Client: The target is a CopG family ribbon-helix-helix protein from Bacillota: MATTNITVRLEDFLLDQVDDYCKKNEITRSDLIRNSLLEKLKEPDILQVSEADIKSKIEKSYKLLDINFETQKFIVAKGVRSISFSYELQDNNKQLVIRDSIGRIVQIISML

The starting minibinder is: SKELIRREVLMILYSIQKSEDHKKISQDEKDELDYIVEQVKKIESERILLKIYDYLNNEGPDDIPFSEFLSELLKLVAQS

Predicted starting complex, target first:
Amino acid sequence: MATTNITVRLEDFLLDQVDDYCKKNEITRSDLIRNSLLEKLKEPDILQVSEADIKSKIEKSYKLLDINFETQKFIVAKGVRSISFSYELQDNNKQLVIRDSIGRIVQIISML
Amino acid sequence: SKELIRREVLMILYSIQKSEDHKKISQDEKDELDYIVEQVKKIESERILLKIYDYLNNEGPDDIPFSEFLSELLKLVAQS
Repeated sequence: MATTNITVRLEDFLLDQVDDYCKKNEITRSDLIRNSLLEKLKEPDILQVSEADIKSKIEKSYKLLDINFETQKFIVAKGVRSISFSYELQDNNKQLVIRDSIGRIVQIISML
Repeated sequence: SKELIRREVLMILYSIQKSEDHKKISQDEKDELDYIVEQVKKIESERILLKIYDYLNNEGPDDIPFSEFLSELLKLVAQS
């Protein structure tokens, strides 16, 4: 595997922080820099999720009466009541976050 | 906000009034629900409104008799 050396100039305060971090975590400067660059340059790992996938997950937890994929809101039956919720995909579509109608998180569903 | 919570409570109560199951309850129960709605419009306490919302939205039993459901709502409204 071919490698190339590069040189960067860092302010003293930043280098001190780098050295403190490397000592605490038992890694080299080169390891820290390489891993940080790999993390910054990696492509996002976004899960492909369809509207049908969302509906299916919601139906496992709720008695679904209606869902609007444009507004990301749905209505469920709970006895005689109709209760409104919203959903949002988070963490690269790996989590389906459910909120009540006043905005509080009530459930987080894994899409994996 | 207090007014958001009030609106959402009223939306749930209105959905009960429009439901098919509403047609199966007594006139006394309909009048009691109407009273609860009017009291919710007047409640000044955000804390009480939130308790009512939580009962309606997440905590209330799904399969109790409607008269028992209204009794619990009346208790919550009475705290205001």

How does it sit on the target?

Consultant: The structures and binding effects here are all computed predictions, and none is measured. From the binder's helix 1, L4, I5 and E8 rest against target I102, and E8 hydrogen bonds to target S101. I12 and I16 together cover target V80, R81 and I83, while S15 bonds to the backbone of target S82.

In helix 3, Y53 lies against target D100 and I102 and hydrogen bonds to target S101, and D54 forms a salt bridge with target R104. Backbone groups of Y55, L56, G60 and P61 hold target R81, and D62 pairs with target K78 and R81. In helix 4, F66 meets target V80 and F69 meets target R81.

Client: Each step builds on the best design so far, the parent. Should the substitution G60A be avoided?

Consultant: No, it boosts predicted binding greatly and is carried forward. This loop position keeps its backbone hydrogen bond to target R81. Nearby, N57 gains a backbone bond to target K78, and Y55 loses its own to target R81. Alanine is less flexible than glycine, so it may steady the loop.

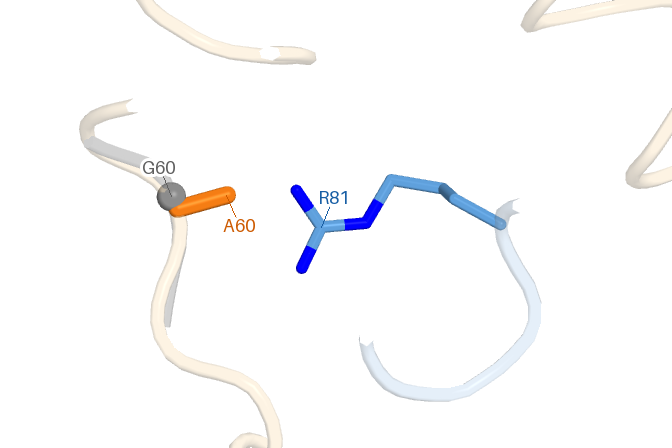
G60A beside target R81, with the old side chain gray, the new one orange and the target blue. Each close-up shows one of several predicted models, with close polar atoms joined by dashes; some don't hold up in repeat predictions, and the text doesn't count them.

Client: Does I16E + N57W favour binding or disfavour it?

Consultant: It strongly disfavours it in the prediction, so the parent stays. W57 in helix 3 reaches target I83, F85 and S101, giving up the bond to target K78, but E16 only grazes target V80 and R81. S15's hydrogen bond and D62's salt bridge to target R81 also go. Either a charge on a hydrophobic patch or tryptophan's bulk could be responsible.

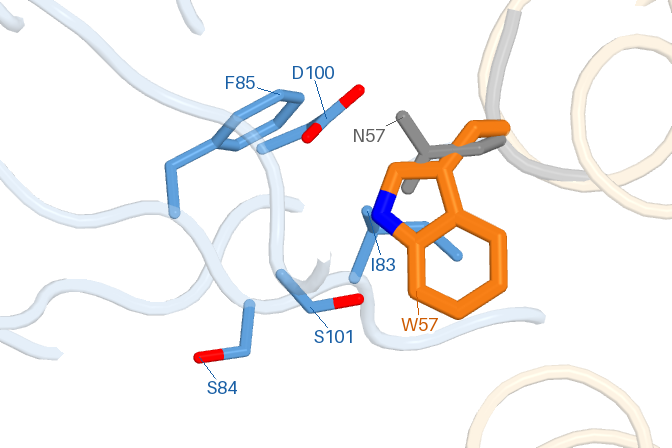
N57W with target I83, F85 and S101.

Client: Is S19Y + D54Y predicted to be the better binder?

Consultant: No, it is predicted to be far worse, with no reliable placement on the target. In the parent, S19 in helix 1 just brushes target V80, and D54 pairs with target R104. Tyrosine cannot supply that charge, though crowding at position 19 might matter too.

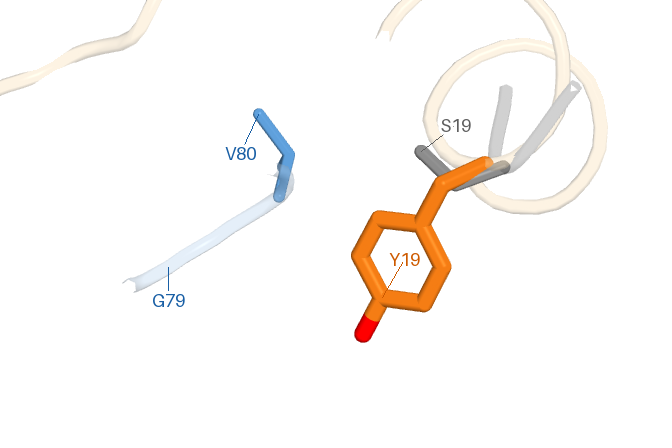
S19Y laid onto the parent's pose, near target G79 and V80.

Client: Where does D21E + N57V stand relative to the parent?

Consultant: Ahead in predicted binding, so it becomes the parent. Loop residue D21 has no stable contact, whereas the longer E21 reaches target V80. V57 trades the backbone bond to target K78 for packing against target I83 and F85, and P61 gains a backbone bond to target R81. Valine plausibly suits that hydrophobic pair, but either substitution could account for the gain.

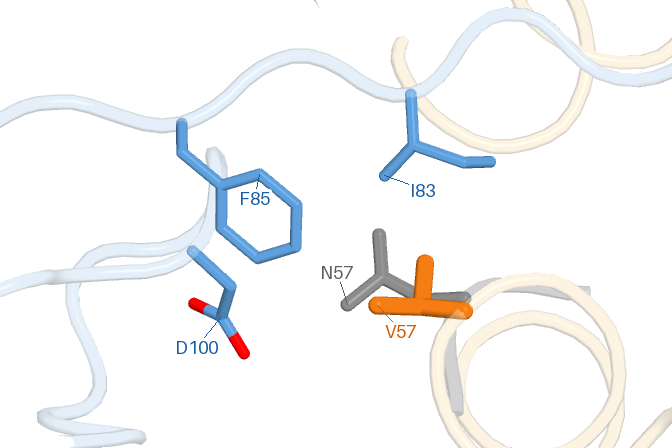
N57V with target I83, F85 and D100.

Client: Should E8R be avoided?

Consultant: Yes, predicted binding drops sharply. E8 fits against target S101 and I102, while the arginine variant finds no dependable pose. A longer, positive side chain may fit poorly beside this target loop, which carries its own arginine.

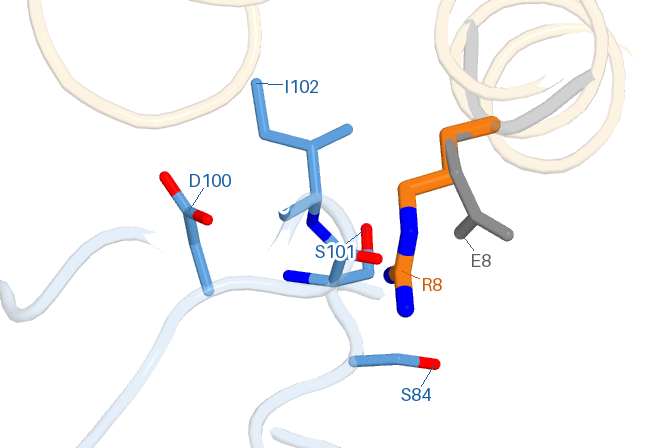
E8R overlaid on the parent's pose, beside target D100, S101 and I102.

Client: Does D54E + L56F + A60L help binding or hurt it?

Consultant: It is predicted to hurt badly. E54 keeps the salt bridge to target R104. F56 and L60 keep their backbone bonds to target R81 and now press against it, while P61 loses its bond there. The contacts hardly explain so large a drop, though the added bulk may crowd that arginine.

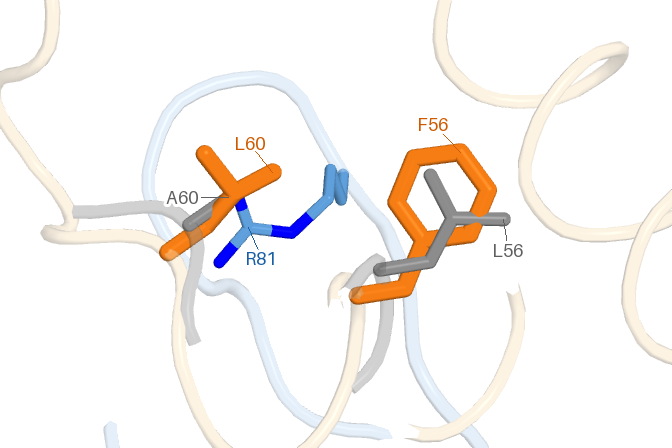
L56F + A60L around target R81.

Client: Is L50M + Y53E + P61D expected to bind better?

Consultant: No, far worse, and its placement is uncertain. In the parent, L50 in helix 3 skims target I102 and R104, Y53 lies along target D100, S101 and I102, and P61 bonds to target R81. Replacing a ring with an acid beside target D100 looks costly, but this step cannot isolate that.

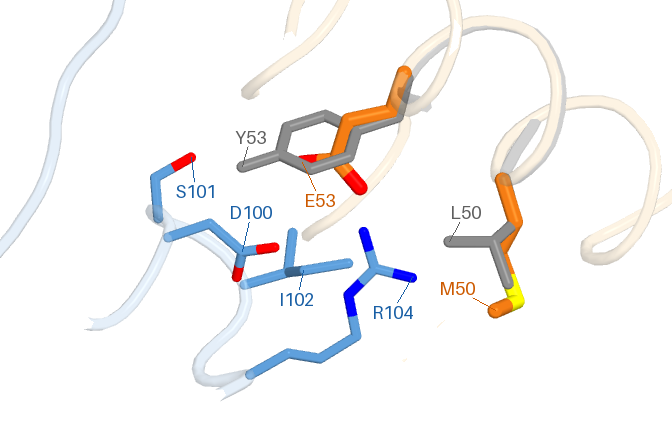
Y53E + L50M on the parent's pose, with target D100, S101, I102 and R104.

Client: How does I16W + A60Y + D62Y compare with the parent?

Consultant: It falls far behind in predicted binding, with no trustworthy pose. Large aromatics replace I16, which covers target V80 and R81, and the loop residues A60 and D62, which hold target R81 by a backbone bond and a salt bridge. Crowding and the lost charge are both possible causes.

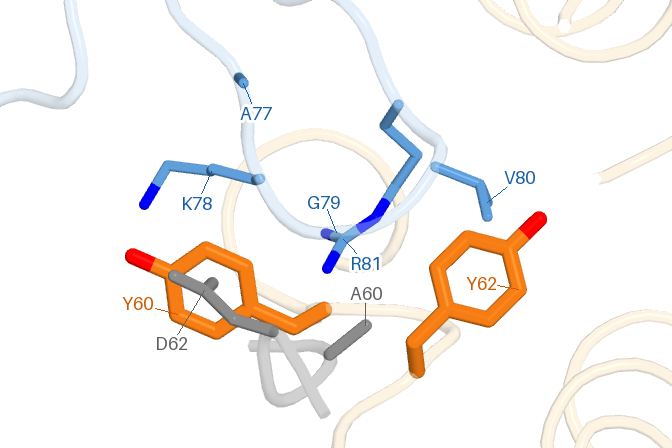
D62Y + A60Y on the parent's pose, along target A77 to R81.

Client: Should I avoid E8L + L50M + V57G?

Consultant: Yes, modelled binding drops steeply, and no clear pose emerges. Leucine cannot make E8's hydrogen bond to target S101, and L50 is only a marginal contact. Glycine removes the side chain lying on target I83 and F85 and may loosen helix 3, but the effects cannot be separated here.

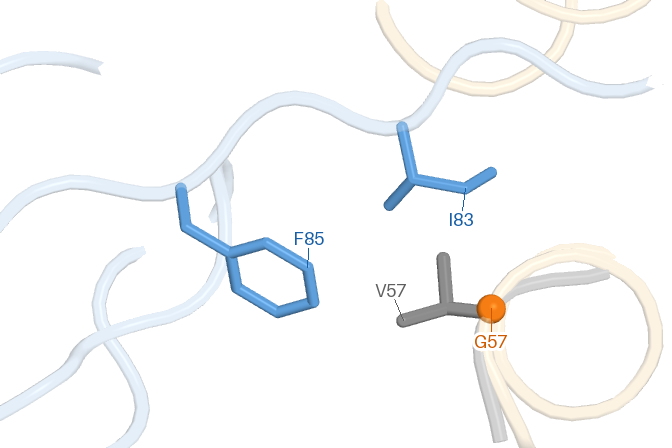
V57G on the parent's pose, facing target I83 and F85.

Client: Does Q17K + H22Y + S80N favour binding or disfavour it?

Consultant: Neither, it seems from the prediction, so the parent stays. Position 17 in helix 1 and loop positions 22 and 80 make no lasting target contact before or after. S15 gains packing against target S82, and S19 against target V80, without evident benefit.

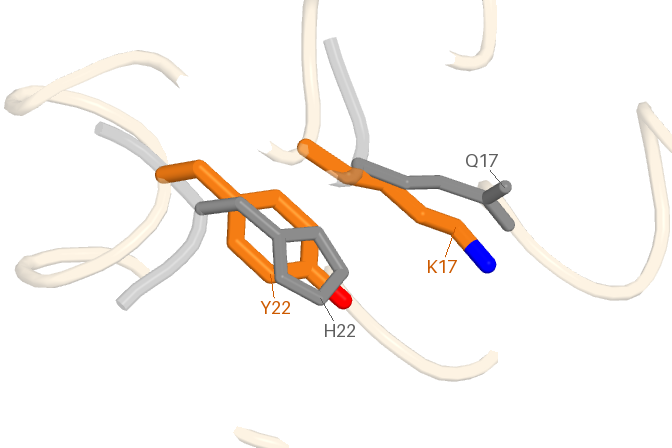
Q17K + H22Y, with no target residue close enough to draw.

Client: Is Y53L predicted to be the better binder?

Consultant: No, far worse. Leucine still touches target I102, but loses tyrosine's contact with target D100 and its hydrogen bonding to target S101. E8 also slips off target I102. This lone substitution suggests that the target loop needs more than hydrophobicity, probably both the ring and its hydroxyl.

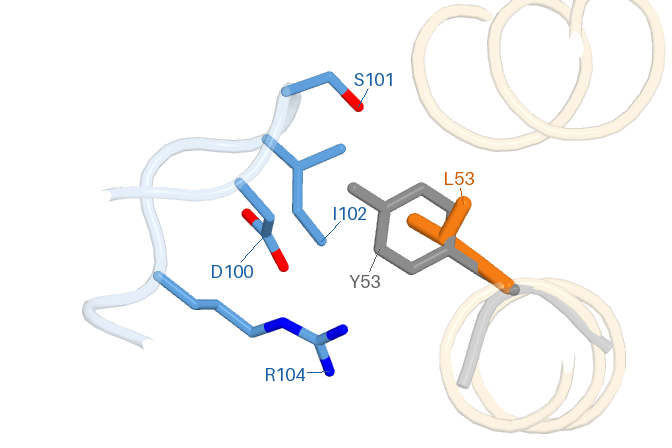
Y53L with target D100, S101, I102 and R104.

Client: Where does N58Y + F66D + F69L stand against the parent?

Consultant: Ahead in computed binding, and all three are carried forward. N58 in helix 3 scarcely reaches target R104, whereas Y58 hydrogen bonds to target D100 and lies against it and target V106. In helix 4, D66 and L69 give up the phenylalanines' packing and merely brush target V80. S15 gains packing with target S82, and D62 a salt bridge to target K78. The tyrosine may outweigh the losses, though no variant isolates it.

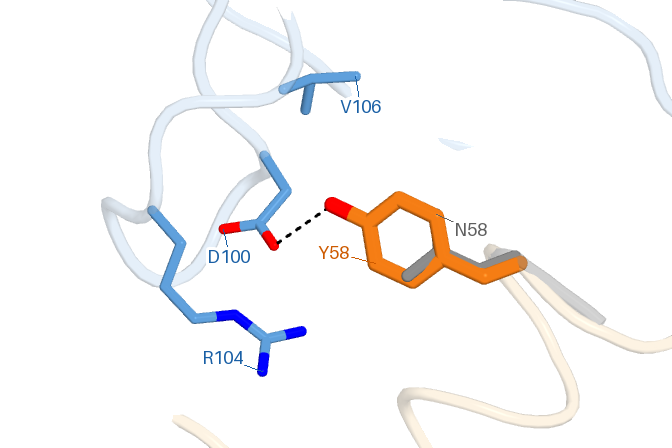
N58Y with target D100, R104 and V106.

Client: Should I12M + L56F be avoided?

Consultant: Yes, predicted binding drops. F56 keeps its backbone bond and adds packing against target R81 and I83, the residues I12 covers in the parent, while M12 only skims target S82 and I83. S15 loses target S82, and I16 loses target V80. Helix 1 may be less well seated, through either substitution.

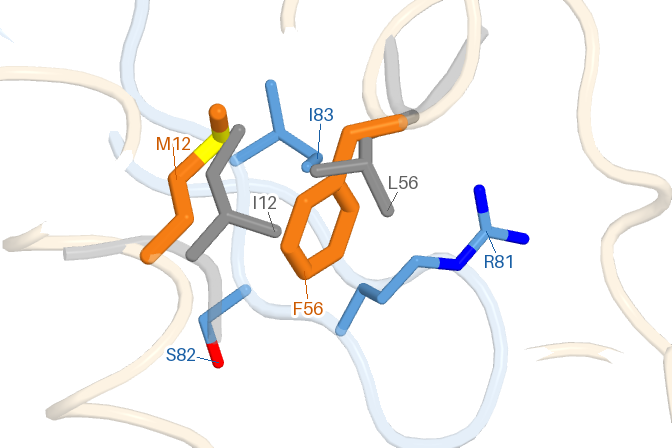
L56F + I12M with target R81, S82 and I83.

Client: Does E8D + Y53T work for binding or against it?

Consultant: Against it, by the prediction. D8 still bonds to target S101 but no longer reaches target I102, and T53 keeps none of tyrosine's contacts. I5 also leaves target I102, and Y58 stops packing against target D100. The shorter side chains seem to leave this target loop poorly covered.

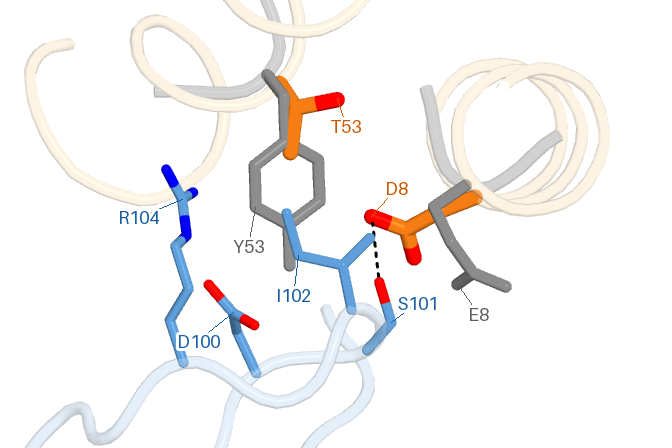
Y53T + E8D with target D100, S101, I102 and R104.

Client: Is P61D predicted to bind better?

Consultant: No, it is predicted to be comparable, and is not kept. The loop bonds to target R81 through its backbone, which aspartate offers just as proline does. That points to Y53E or L50M in the earlier step containing P61D, although the parent differs.

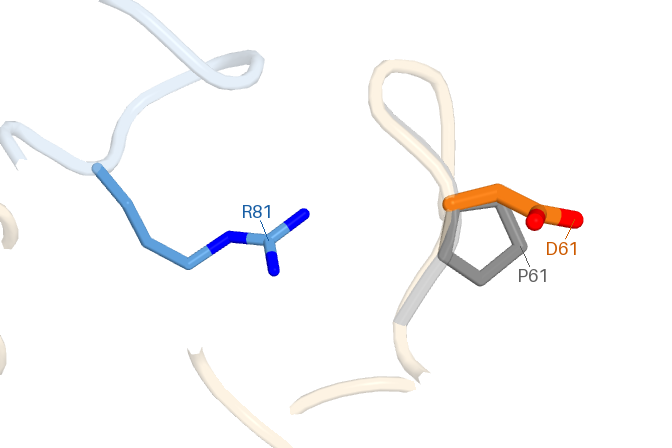
P61D beside target R81.

Client: Where does I5M + E8L stand?

Consultant: Level with the parent in predicted binding, so the parent stays. L8 rests on target S101 without a hydrogen bond and leaves target I102, which M5 only grazes. L4 and Y53 also lose their packing there, and Y53 keeps only its backbone-directed bond to target S101. The contacts do not explain why this costs so little.

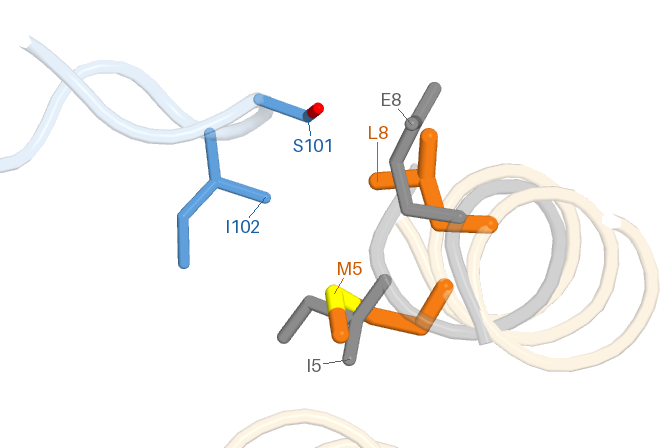
E8L + I5M with target S101 and I102.

Client: Which design is best overall?

Consultant: The one carrying D21E + N57V + N58Y + G60A + F66D + F69L. It has a confidently modelled interface and is predicted to bind far better than the start: SKELIRREVLMILYSIQKSEEHKKISQDEKDELDYIVEQVKKIESERILLKIYDYLVYEAPDDIPDSELLSELLKLVAQS

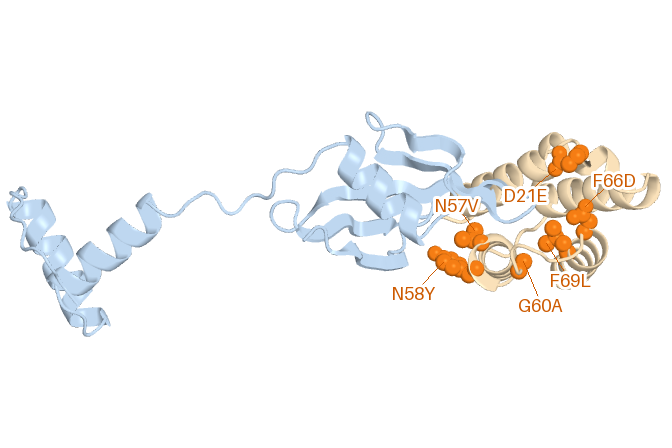
The final complex, with the target pale blue, the binder pale orange and the side chains that differ from the start as orange spheres.

Client: What does this target want from a binder?

Consultant: The predictions most directly favour tyrosine at binder position 53, against target D100, S101 and I102, and alanine over glycine at 60, beside target R81. From combined substitutions, they favour a compact hydrophobe at 57 for target I83 and F85, tyrosine at 58 for target D100 and V106, and isoleucines at 12 and 16 over target V80, R81 and I83. The best design also keeps acids at 54 and 62, opposite target R104 and K78.

They disfavour arginine at 8, every tested replacement of Y53, and combinations that add bulk around target R81 or put tryptophan or glycine at 57. They tolerate aspartate at 61, leucine at 8 alongside M5, and the changes away from the interface at binder positions 17, 22 and 80.